Mutations in an antibody Fv against a Paracoccaceae head-tail joining protein

The site on this head-tail joining protein from Paracoccaceae posed a problem of mixed chemistry: exposed nonpolar side chains lay among acidic and basic ones, so a binder had to cover hydrophobic surface while accommodating both charges. All structures and binding effects described here were computed, and none was measured.

Target sequence: MSVFSAAMDVIFTNPAMAVEAVWTSADEAQSRPVRLIWKRPDEELSFGQAQIVAETAVADIRVLDLASPRQGDRLAIGALLYEVIGDPRRDREGLIWTMDLTPL

Starting Fv: VH: EVKLLESGGGLVKPGGSLKLSCTASGITISLDYMSWVRQIPEKRLEWVASIWGAGYELYPDSVAGRFTISRDNVRNILYLQMSSLRSEDTALYYCARGFHLSYWGQGTLVTVSS VL: DIVMTQAAFSNPVTLGTSASISCRSTKSLLRPNGTTRLYWYLQKPGQSPQLLIYQLSNRASGVPNRFSSSGSGTDFTLRISRVEAEDVGVYYCAQDLQLLDTFGGGTKLEIK

In silico complex, binder last:
Amino acid sequence: MSVFSAAMDVIFTNPAMAVEAVWTSADEAQSRPVRLIWKRPDEELSFGQAQIVAETAVADIRVLDLASPRQGDRLAIGALLYEVIGDPRRDREGLIWTMDLTPL
Amino acid sequence: EVKLLESGGGLVKPGGSLKLSCTASGITISLDYMSWVRQIPEKRLEWVASIWGAGYELYPDSVAGRFTISRDNVRNILYLQMSSLRSEDTALYYCARGFHLSYWGQGTLVTVSS
Amino acid sequence: DIVMTQAAFSNPVTLGTSASISCRSTKSLLRPNGTTRLYWYLQKPGQSPQLLIYQLSNRASGVPNRFSSSGSGTDFTLRISRVEAEDVGVYYCAQDLQLLDTFGGGTKLEIK
């Protein structure tokens, strides 16, 4: 186990660093909980409505937690609903998926 | 295989209340975007409620304040509590799963008539 | 609010020929990310609606490739090549641009 792999495990299991989300495949055949690191440039929430407005974001998910993410997959992070845009990218070690998110 | 089955429909007077149930199998409703959609007897489909995540809810103006979507995650049941019912709420009520409404139940009929 | 408009009836078609069903929205359904939030559903007689097409042109699982959908930001067409008897029913377009779903009034496919 590399130092990088061990560090990633600590980060993704730490509730202060990673958040719970629900991943749904693009065809909606599968849904399951995942842990991810959520990187947002800015965020705004609408008061008095269930509707939520969010800007584009980036998410990191361990390959061990999600083997084959694709464009069009969905992530629910709290009240925010996102769609994966473009192809997910692996890091140099092949341990982490990075994906760009757009609000639904 | 996903199966959704609605129940609890019936005849009710204007101003009355009714609670619909949707039993689900083949999915875990706490993980999904779940909706109620109604069909006025002739043709029109109308979305009436959605729930997702930790219990976030969304409603159109036509039912906001009168209908409440909820779920029992242990029993895997989706609910629609309808209050202050009006004749225009008469419809066949479906539960549906997903952002694309990819799975639908068979519907349960609600008739609001004086 | 986004209004989805359909004619109540299609022109009757002969089995084995093509049919087209039109849908128009009052606002563009194209999102900045390039996806178009248009959906098609079929309700066969006595059945609940079933998803045919999601996000303009993607066929749902199990939907034959003789169904296709295309369009611009506000004008959309569902095309059925080689219409079969099982295709009879009411076709609804819908949008979910702001998660506030709205449906067209439905177009009944008629066979000569």
């Amino acid at each position: 186990m590399s130092v990088f792999s061990a560090a990633m495990d600590v980060i993704f299991t730490n509730p202060a660093m990673a958040v719970e989300a629900v991943w749904t495949s693009a065809d909606e055949a599968q849904s399951r909980p995942v842990r991810l690191i959520w990187k947002r440039p800015d965020e705004e929430l609408s008061f008095g409505q269930a509707q939520i407005v969010a800007e584009t974001a980036v998410a990191d998910i361990r390959v061990l937690d999600l083997a084959s993410p694709r464009q069009g997959d969905r992530l629910a992070i709290g009240a925010l609903l996102y769609e994966v845009i473009g192809d997910p990218r692996r890091d140099r070690e092949g341990l982490i998926w990075t994906m760009d998110l757009t609000p639904l | 295989e996903v199966k959704l089955l609605e129940s609890g429909g019936g005849l009710v007077k204007p101003g009355g209340s009714l609670k619909l149930s949707c039993t689900a199998s083949g999915i875990t409703i706490s993980l999904d975007y779940m909706s109620w959609v109604r069909q006025i007897p002739e043709k029109r489909l109308e979305w009436v409620a959605s729930i997702w995540g930790a219990g976030y809810e969304l409603y159109p103006d036509s039912v906001a304040g009168r209908f409440t979507i909820s779920r029992d995650n242990v029993r895997n049941i989706l609910y629609l509590q309808m209050s202050s019912l009006r004749s225009e709420d008469t419809a066949l009520y479906y539960c549906a799963r997903g952002f694309h409404l990819s799975y639908w139940g068979q519907g349960t009929l609600v008739t609001v008539s004086s | 609010d986004i209004v989805m408009t359909q004619a109540a009836f299609s022109n009757p078609v002969t089995l084995g020929t093509s049919a087209s069903i039109s849908c128009r929205s009052t606002k563009s359904l194209l999102r900045p990310n390039g996806t178009t939030r248009l959906y098609w559903y079929l309700q066969k007689p006595g059945q609940s609606p079933q998803l045919l097409i999601y996000q303009l042109s993607n066929r749902a699982s199990g939907v034959p490739n003789r169904f296709s959908s295309s369009g611009s930001g506000t004008d959309f067409t569902l095309r059925i090549s080689r219409v079969e008897a099982e295709d009879v029913g009411v076709y609804y377009c819908a949008q979910d641009l702001q998660l506030l779903d709205t449906f067209g009034g439905g177009t009944k496919l008629e066979i000569k």

Residues were numbered sequentially along each chain. HC and LC mark the antibody's heavy and light chains, and unprefixed residues belong to the target. Each variant was compared with the template, the best design up to that point.

(1) HC Y56H+L58V+H100V replaced a tyrosine lying against G78 and A79, a leucine without stable contacts, and a histidine that touched E28 and hydrogen-bonded to it through the backbone. The combination was predicted to be severely damaging. No reliable binding geometry emerged, leaving the cause unresolved.

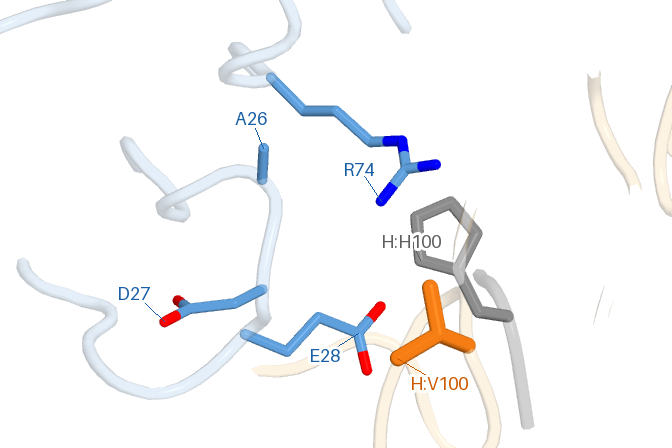
HC H100V near A26, D27, E28 and R74, with the old side chain gray, the new one orange and target residues blue. These views use one predicted model apiece and draw its polar contacts as dashes; a bond that most other predictions lack is treated as absent in the text.

(2) In HC Y33D+L58Q with LC Y39N, the HC tyrosine had covered L81, the leucine had been unengaged, and the LC tyrosine had grazed R74. The predicted effect was damaging. HC D33 formed a salt bridge with R74, which may not have repaid the loss of nonpolar contact with L81.

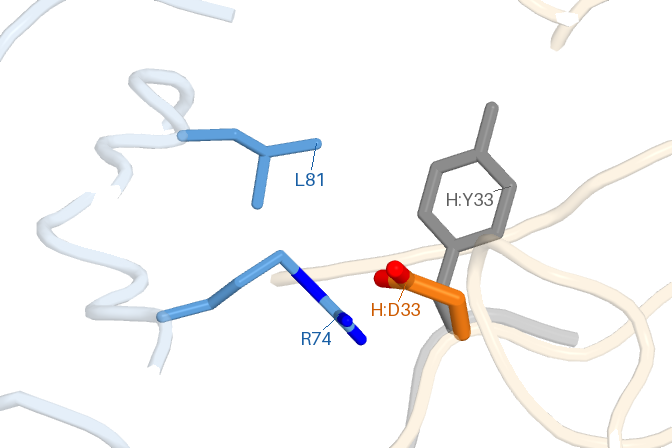
HC Y33D beside R74 and L81.

(3) HC G98D+H100K with LC L97M changed a glycine that brushed E28, the histidine bonded to E28, and a noncontacting leucine. This variant was predicted to be highly damaging and could not be placed with confidence. An aspartate so near E28 may have been repelled.

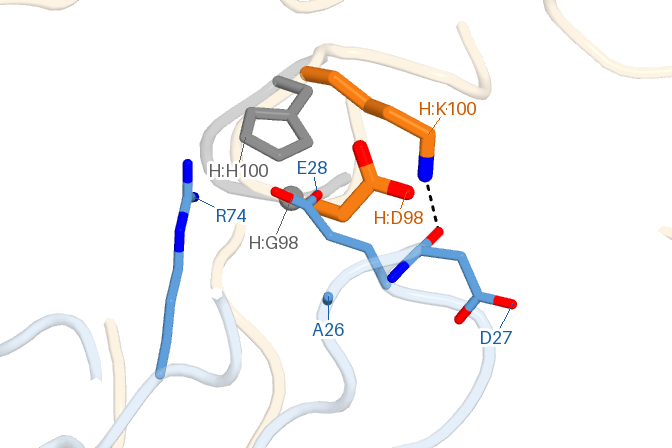
HC G98D+H100K with A26, D27, E28 and R74.

(4) HC W52I+H100F exchanged the same histidine and a tryptophan that lay on L81 and hydrogen-bonded to the A79 backbone. The pair was predicted to be damaging. Isoleucine lacks the indole's hydrogen-bond donor, but the modelled complex was too uncertain to establish a cause.

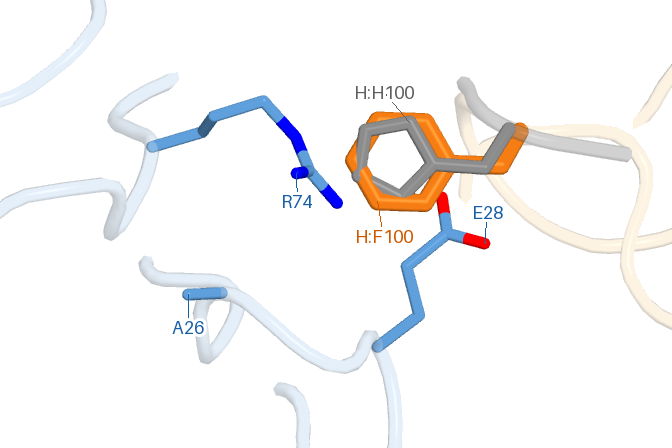
HC H100F near A26, E28 and R74.

(5) LC R37W+Q98N replaced an arginine, salt-bridged to E83 but close to the like-charged R74, and an unengaged glutamine. Together they were predicted to be damaging. LC W37 rested on L104, which LC N98 only brushed, suggesting that the added packing did not compensate for the ion pair here.

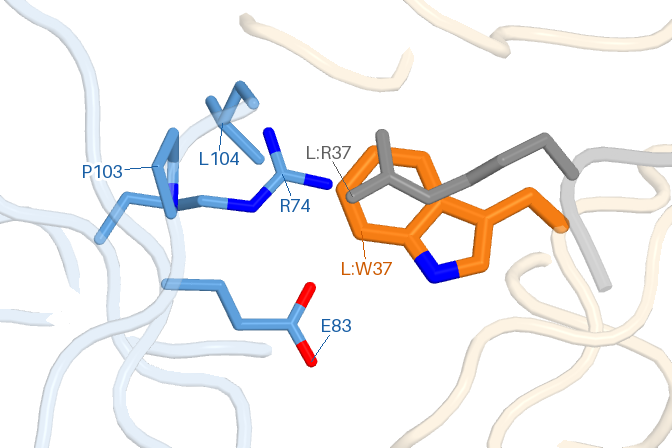
LC R37W among R74, E83, P103 and L104.

(6) HC E57Q+H100F with LC R37A altered a noncontacting glutamate, the histidine on E28 and the arginine paired with E83. A damaging effect was predicted. HC F100 kept the backbone bond and also reached R74. The cost may have come from losing the E83 bridge and the bond between LC R31 and the P103 backbone.

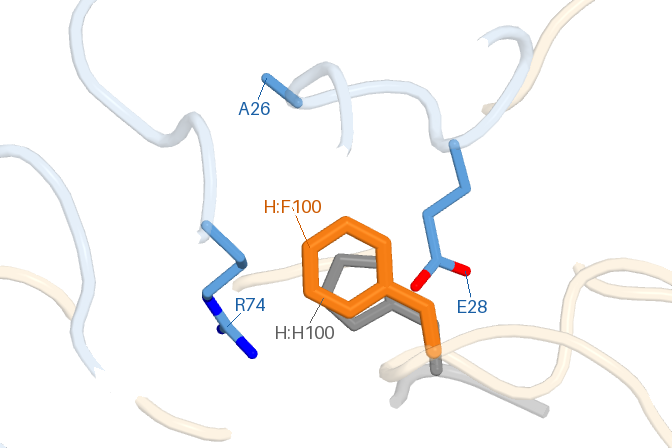
HC H100F alongside A26, E28 and R74.

(7) HC R97S+G98R replaced an arginine hydrogen-bonded to the E28 backbone and the glycine that grazed E28. The result was predicted to be severely damaging, with no dependable pose. Moving the arginine along by one position preserved net charge but may have distorted HC CDR3.

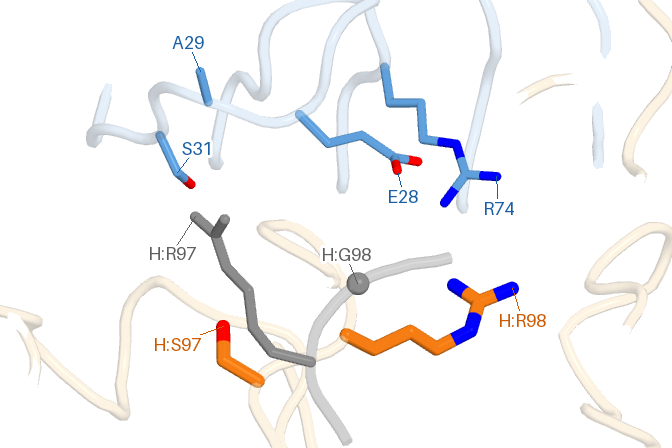
HC R97S+G98R with E28, A29, S31 and R74.

(8) HC S102A with LC L97P changed a serine hydrogen-bonded to E28 and a leucine without target contacts. These mutations were predicted to be damaging. HC A102 scarcely reached E28, so the missing hydroxyl was a plausible cause, although proline could also have strained LC CDR3.

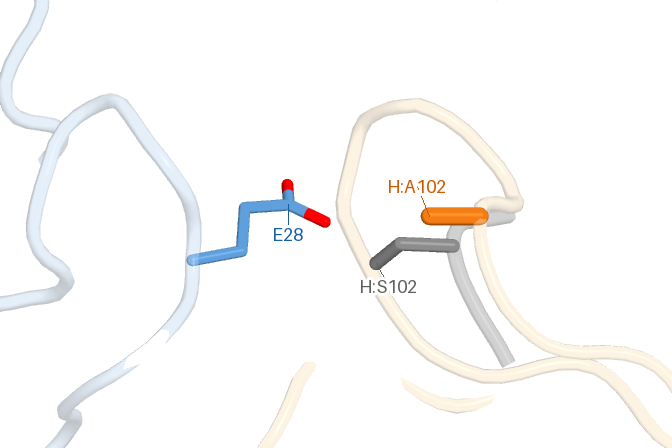
HC S102A next to E28.

(9) HC H100F with LC Q98H+L99M+L100R replaced the histidine on E28 and three LC residues, of which only LC L99 had brushed the target, at L81 and L104. The variant was predicted to be advantageous and became the template. HC F100 lay against D27 and E28 and kept its backbone bond, LC H98 hydrogen-bonded to the L104 backbone, and LC M99 contacted L104. LC R100 found no stable partner. Because HC H100F had also appeared in damaging variants, the closer hold on L104 was a likely, though unisolated, contributor.

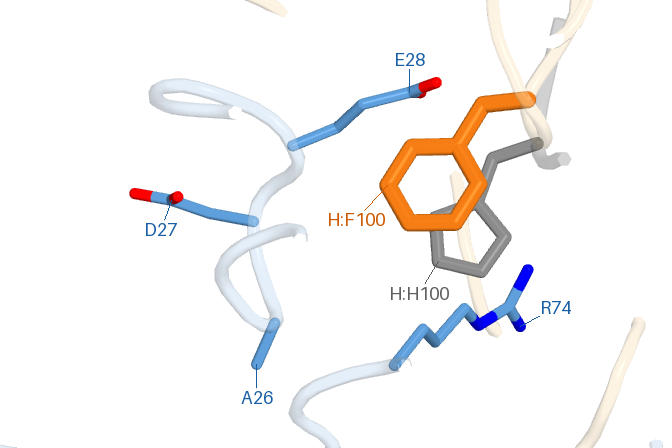
HC H100F with A26, D27, E28 and R74.

(10) HC G55A+F100V changed an unengaged glycine and the phenylalanine on D27 and E28. Predicted to be advantageous, both mutations entered the template. HC A55 fitted against G78 and A79 and made a main-chain hydrogen bond with G78, while HC V100 retained the backbone bond to E28. HC W52 left A79 and gained V22, T24 and R74. Better seating of HC CDR2 may have outweighed the loss of the phenyl ring.

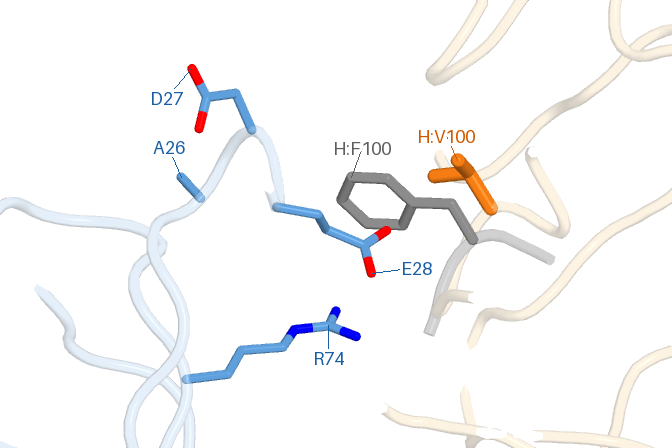
HC F100V near A26, D27, E28 and R74.

(11) HC L31V+D32N with LC R31M+R37H altered both CDR1 loops. The leucine had spanned S31, R32 and P33, and the aspartate had hydrogen-bonded to S31. Both arginines lay near R74, with LC R31 now bridging to E83. The set was predicted to be strongly damaging. LC H37 bonded to E83, but the Fv shifted and HC W52 lost V22, T24 and R74, perhaps because both loops' contacts were disturbed at once.

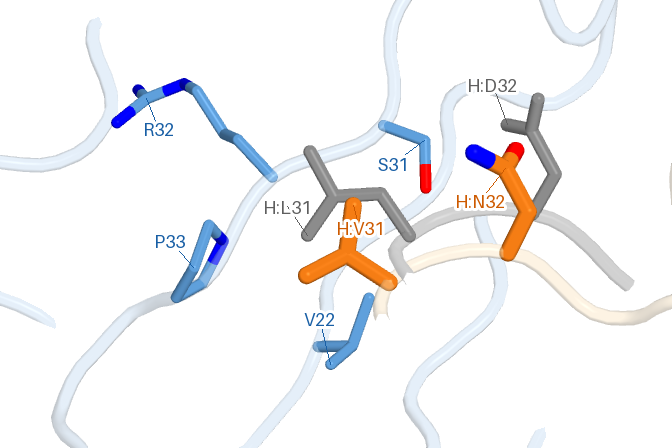
HC L31V+D32N beside V22, S31, R32 and P33.

(12) LC L30V+R37D shortened a noncontacting leucine and reversed the charge of the arginine near R74. The predicted effect was severely damaging. LC D37 sat close to E83, the Fv moved, and HC L31 lost S31 and R32. The reversal apparently traded one repulsion for another.

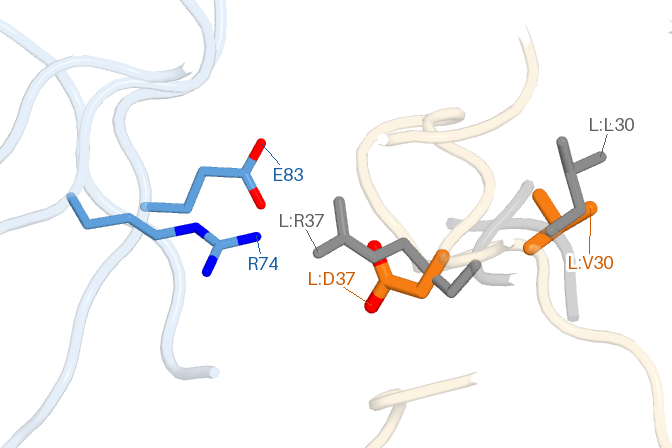
LC L30V+R37D with R74 and E83.

(13) HC T28E+W52I+A55L with LC R37A replaced an unengaged threonine, the tryptophan covering V22, T24, R74, L75, A76 and L81, the alanine on G78 and A79, and the arginine near R74. The variant was predicted to be highly damaging. Its pose was unreliable, so crowding of G78 by the larger leucine remained conjecture.

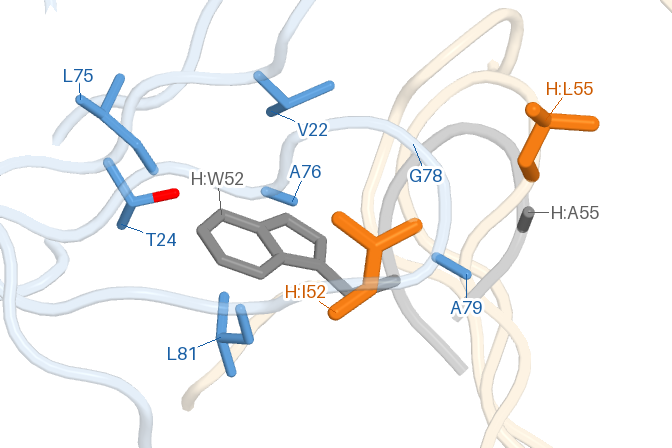
HC W52I+A55L among V22, T24, A76, G78, A79 and L81.

(14) HC F99Y with LC R37K changed the arginine near R74 and a phenylalanine that touched E28 and R74 and bonded to E28 through its backbone. Though conservative, the pair was predicted to be severely damaging. LC K37 gained a salt bridge to E28, but HC Y99 lacked the backbone bond. The added hydroxyl may have displaced the loop.

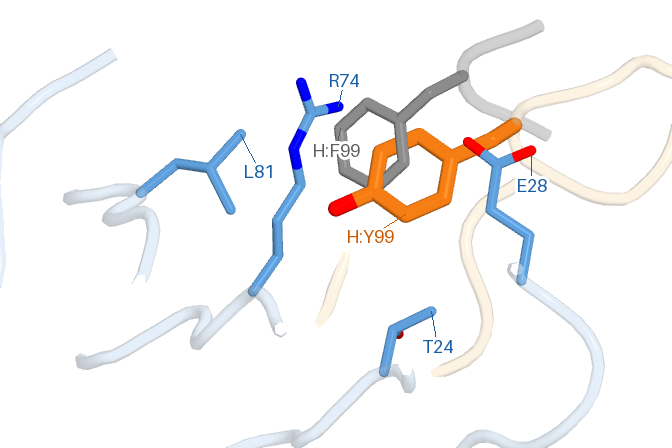
HC F99Y near T24, E28, R74 and L81.

(15) HC R97K+F99W exchanged two residues that each hydrogen-bonded with E28. A strongly damaging effect was predicted. HC K97 lost stable contact, and HC W99 lay against T24, E28 and R74 without the backbone bond. The larger ring probably could not make up for those polar links.

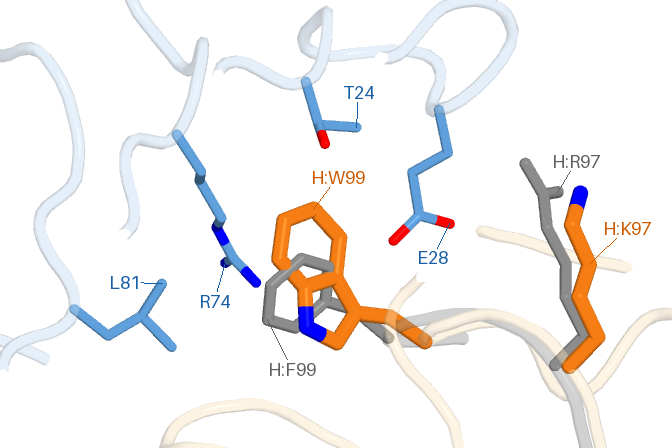
HC R97K+F99W with T24, E28, R74 and L81.

(16) HC L31Y+R97D+G98K+V100D replaced the leucine along S31, R32 and P33 and three residues that bonded to or grazed E28. This set was predicted to be severely damaging and gave no trustworthy complex. The new carboxylates plausibly conflicted with D27 and E28.

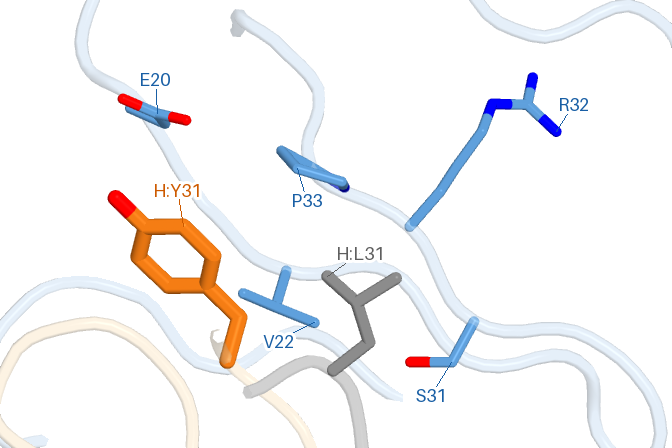
HC L31Y beside E20, V22, S31, R32 and P33.

(17) HC L31Y+W52I+Y56W changed that same leucine, the broadly packed tryptophan, and the tyrosine on A79 and L81. The combination was predicted to be highly damaging. HC W56 added L80, but HC Y31 met only V22 and P33, and HC I52 only V22 and A76. Withdrawal from S31 and R32 may have contributed.

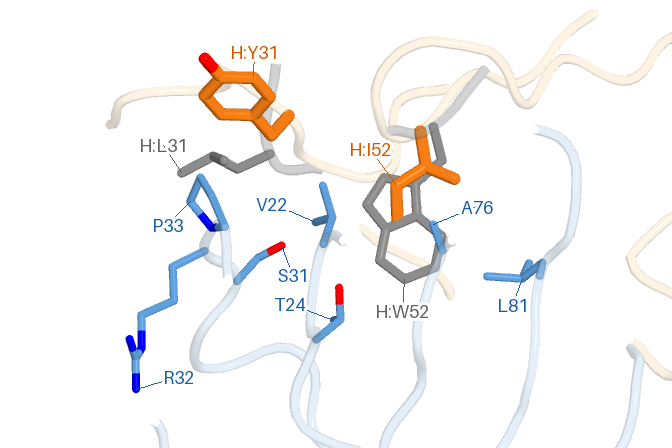
HC L31Y+W52I with V22, S31, R32, P33, A76 and L81.

(18) HC W52I+V100F with LC R37A replaced the broadly packed tryptophan, the valine backbone-bonded to E28, and the arginine near R74. The variant was predicted to be advantageous and became the template. HC I52 touched only A76, HC F100 covered D27 and E28, and LC A37 was unengaged. New backbone bonds joined HC L31 to S31 and HC Y56 to G78, while the E28 bonds from HC positions 97 and 100 and the LC R31 bridge to E83 disappeared. Reduced repulsion at R74 and a closer backbone fit may have explained the gain. Each mutation had also occurred in damaging variants, so its value probably depended on the accompanying residues.

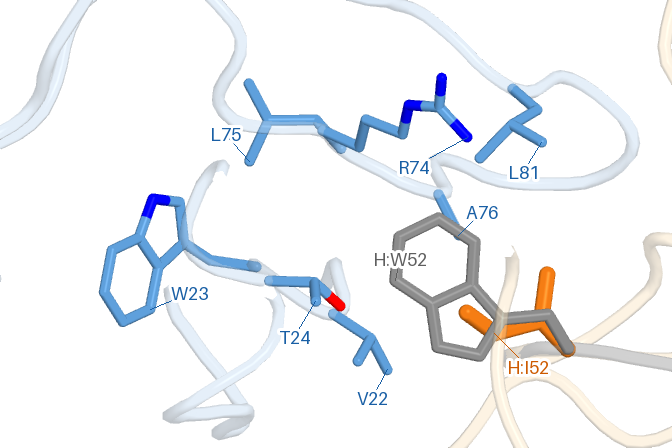
HC W52I among V22, T24, R74, L75, A76 and L81.

Variant 18 was the best design overall, with a confidently modelled interface and far better predicted binding than the start. It carried HC W52I+G55A+H100F and LC R37A+Q98H+L99M+L100R.

Final Fv: VH: EVKLLESGGGLVKPGGSLKLSCTASGITISLDYMSWVRQIPEKRLEWVASIIGAAYELYPDSVAGRFTISRDNVRNILYLQMSSLRSEDTALYYCARGFFLSYWGQGTLVTVSS VL: DIVMTQAAFSNPVTLGTSASISCRSTKSLLRPNGTTALYWYLQKPGQSPQLLIYQLSNRASGVPNRFSSSGSGTDFTLRISRVEAEDVGVYYCAQDLHMRDTFGGGTKLEIK

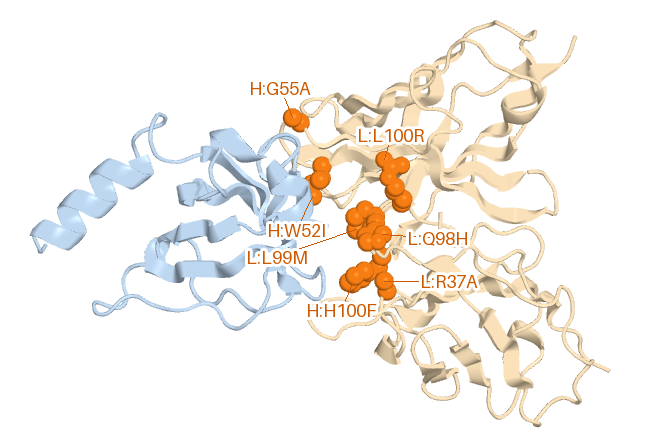
The final complex, with the target pale blue, the Fv pale orange and side chains differing from the start as orange spheres.

The predictions favored nonpolar packing supported by backbone hydrogen bonds, although no mutation was tested alone. Phenylalanine suited HC 99, where it covered T24, R74 and L81 and bonded to E28 through its backbone, and HC 100, against D27 and E28. A small alanine at HC 55 and a tyrosine at HC 56 held G78 through L81, with a hydrophobic HC 52 over A76. Leucine at HC 31 fitted S31 through P33. Methionine at LC 99 covered L81 and L104, LC R31 also lay on L104, and the polar LC N33 bonded to E83.

The predictions disfavored combinations that placed charges at HC 98 or HC 100, enlarged HC F99, or replaced HC L31, HC R97 or HC S102. At LC 37, near the opposite charges of R74 and E83, either charge risked repulsion, and the best predicted design used a small neutral side chain.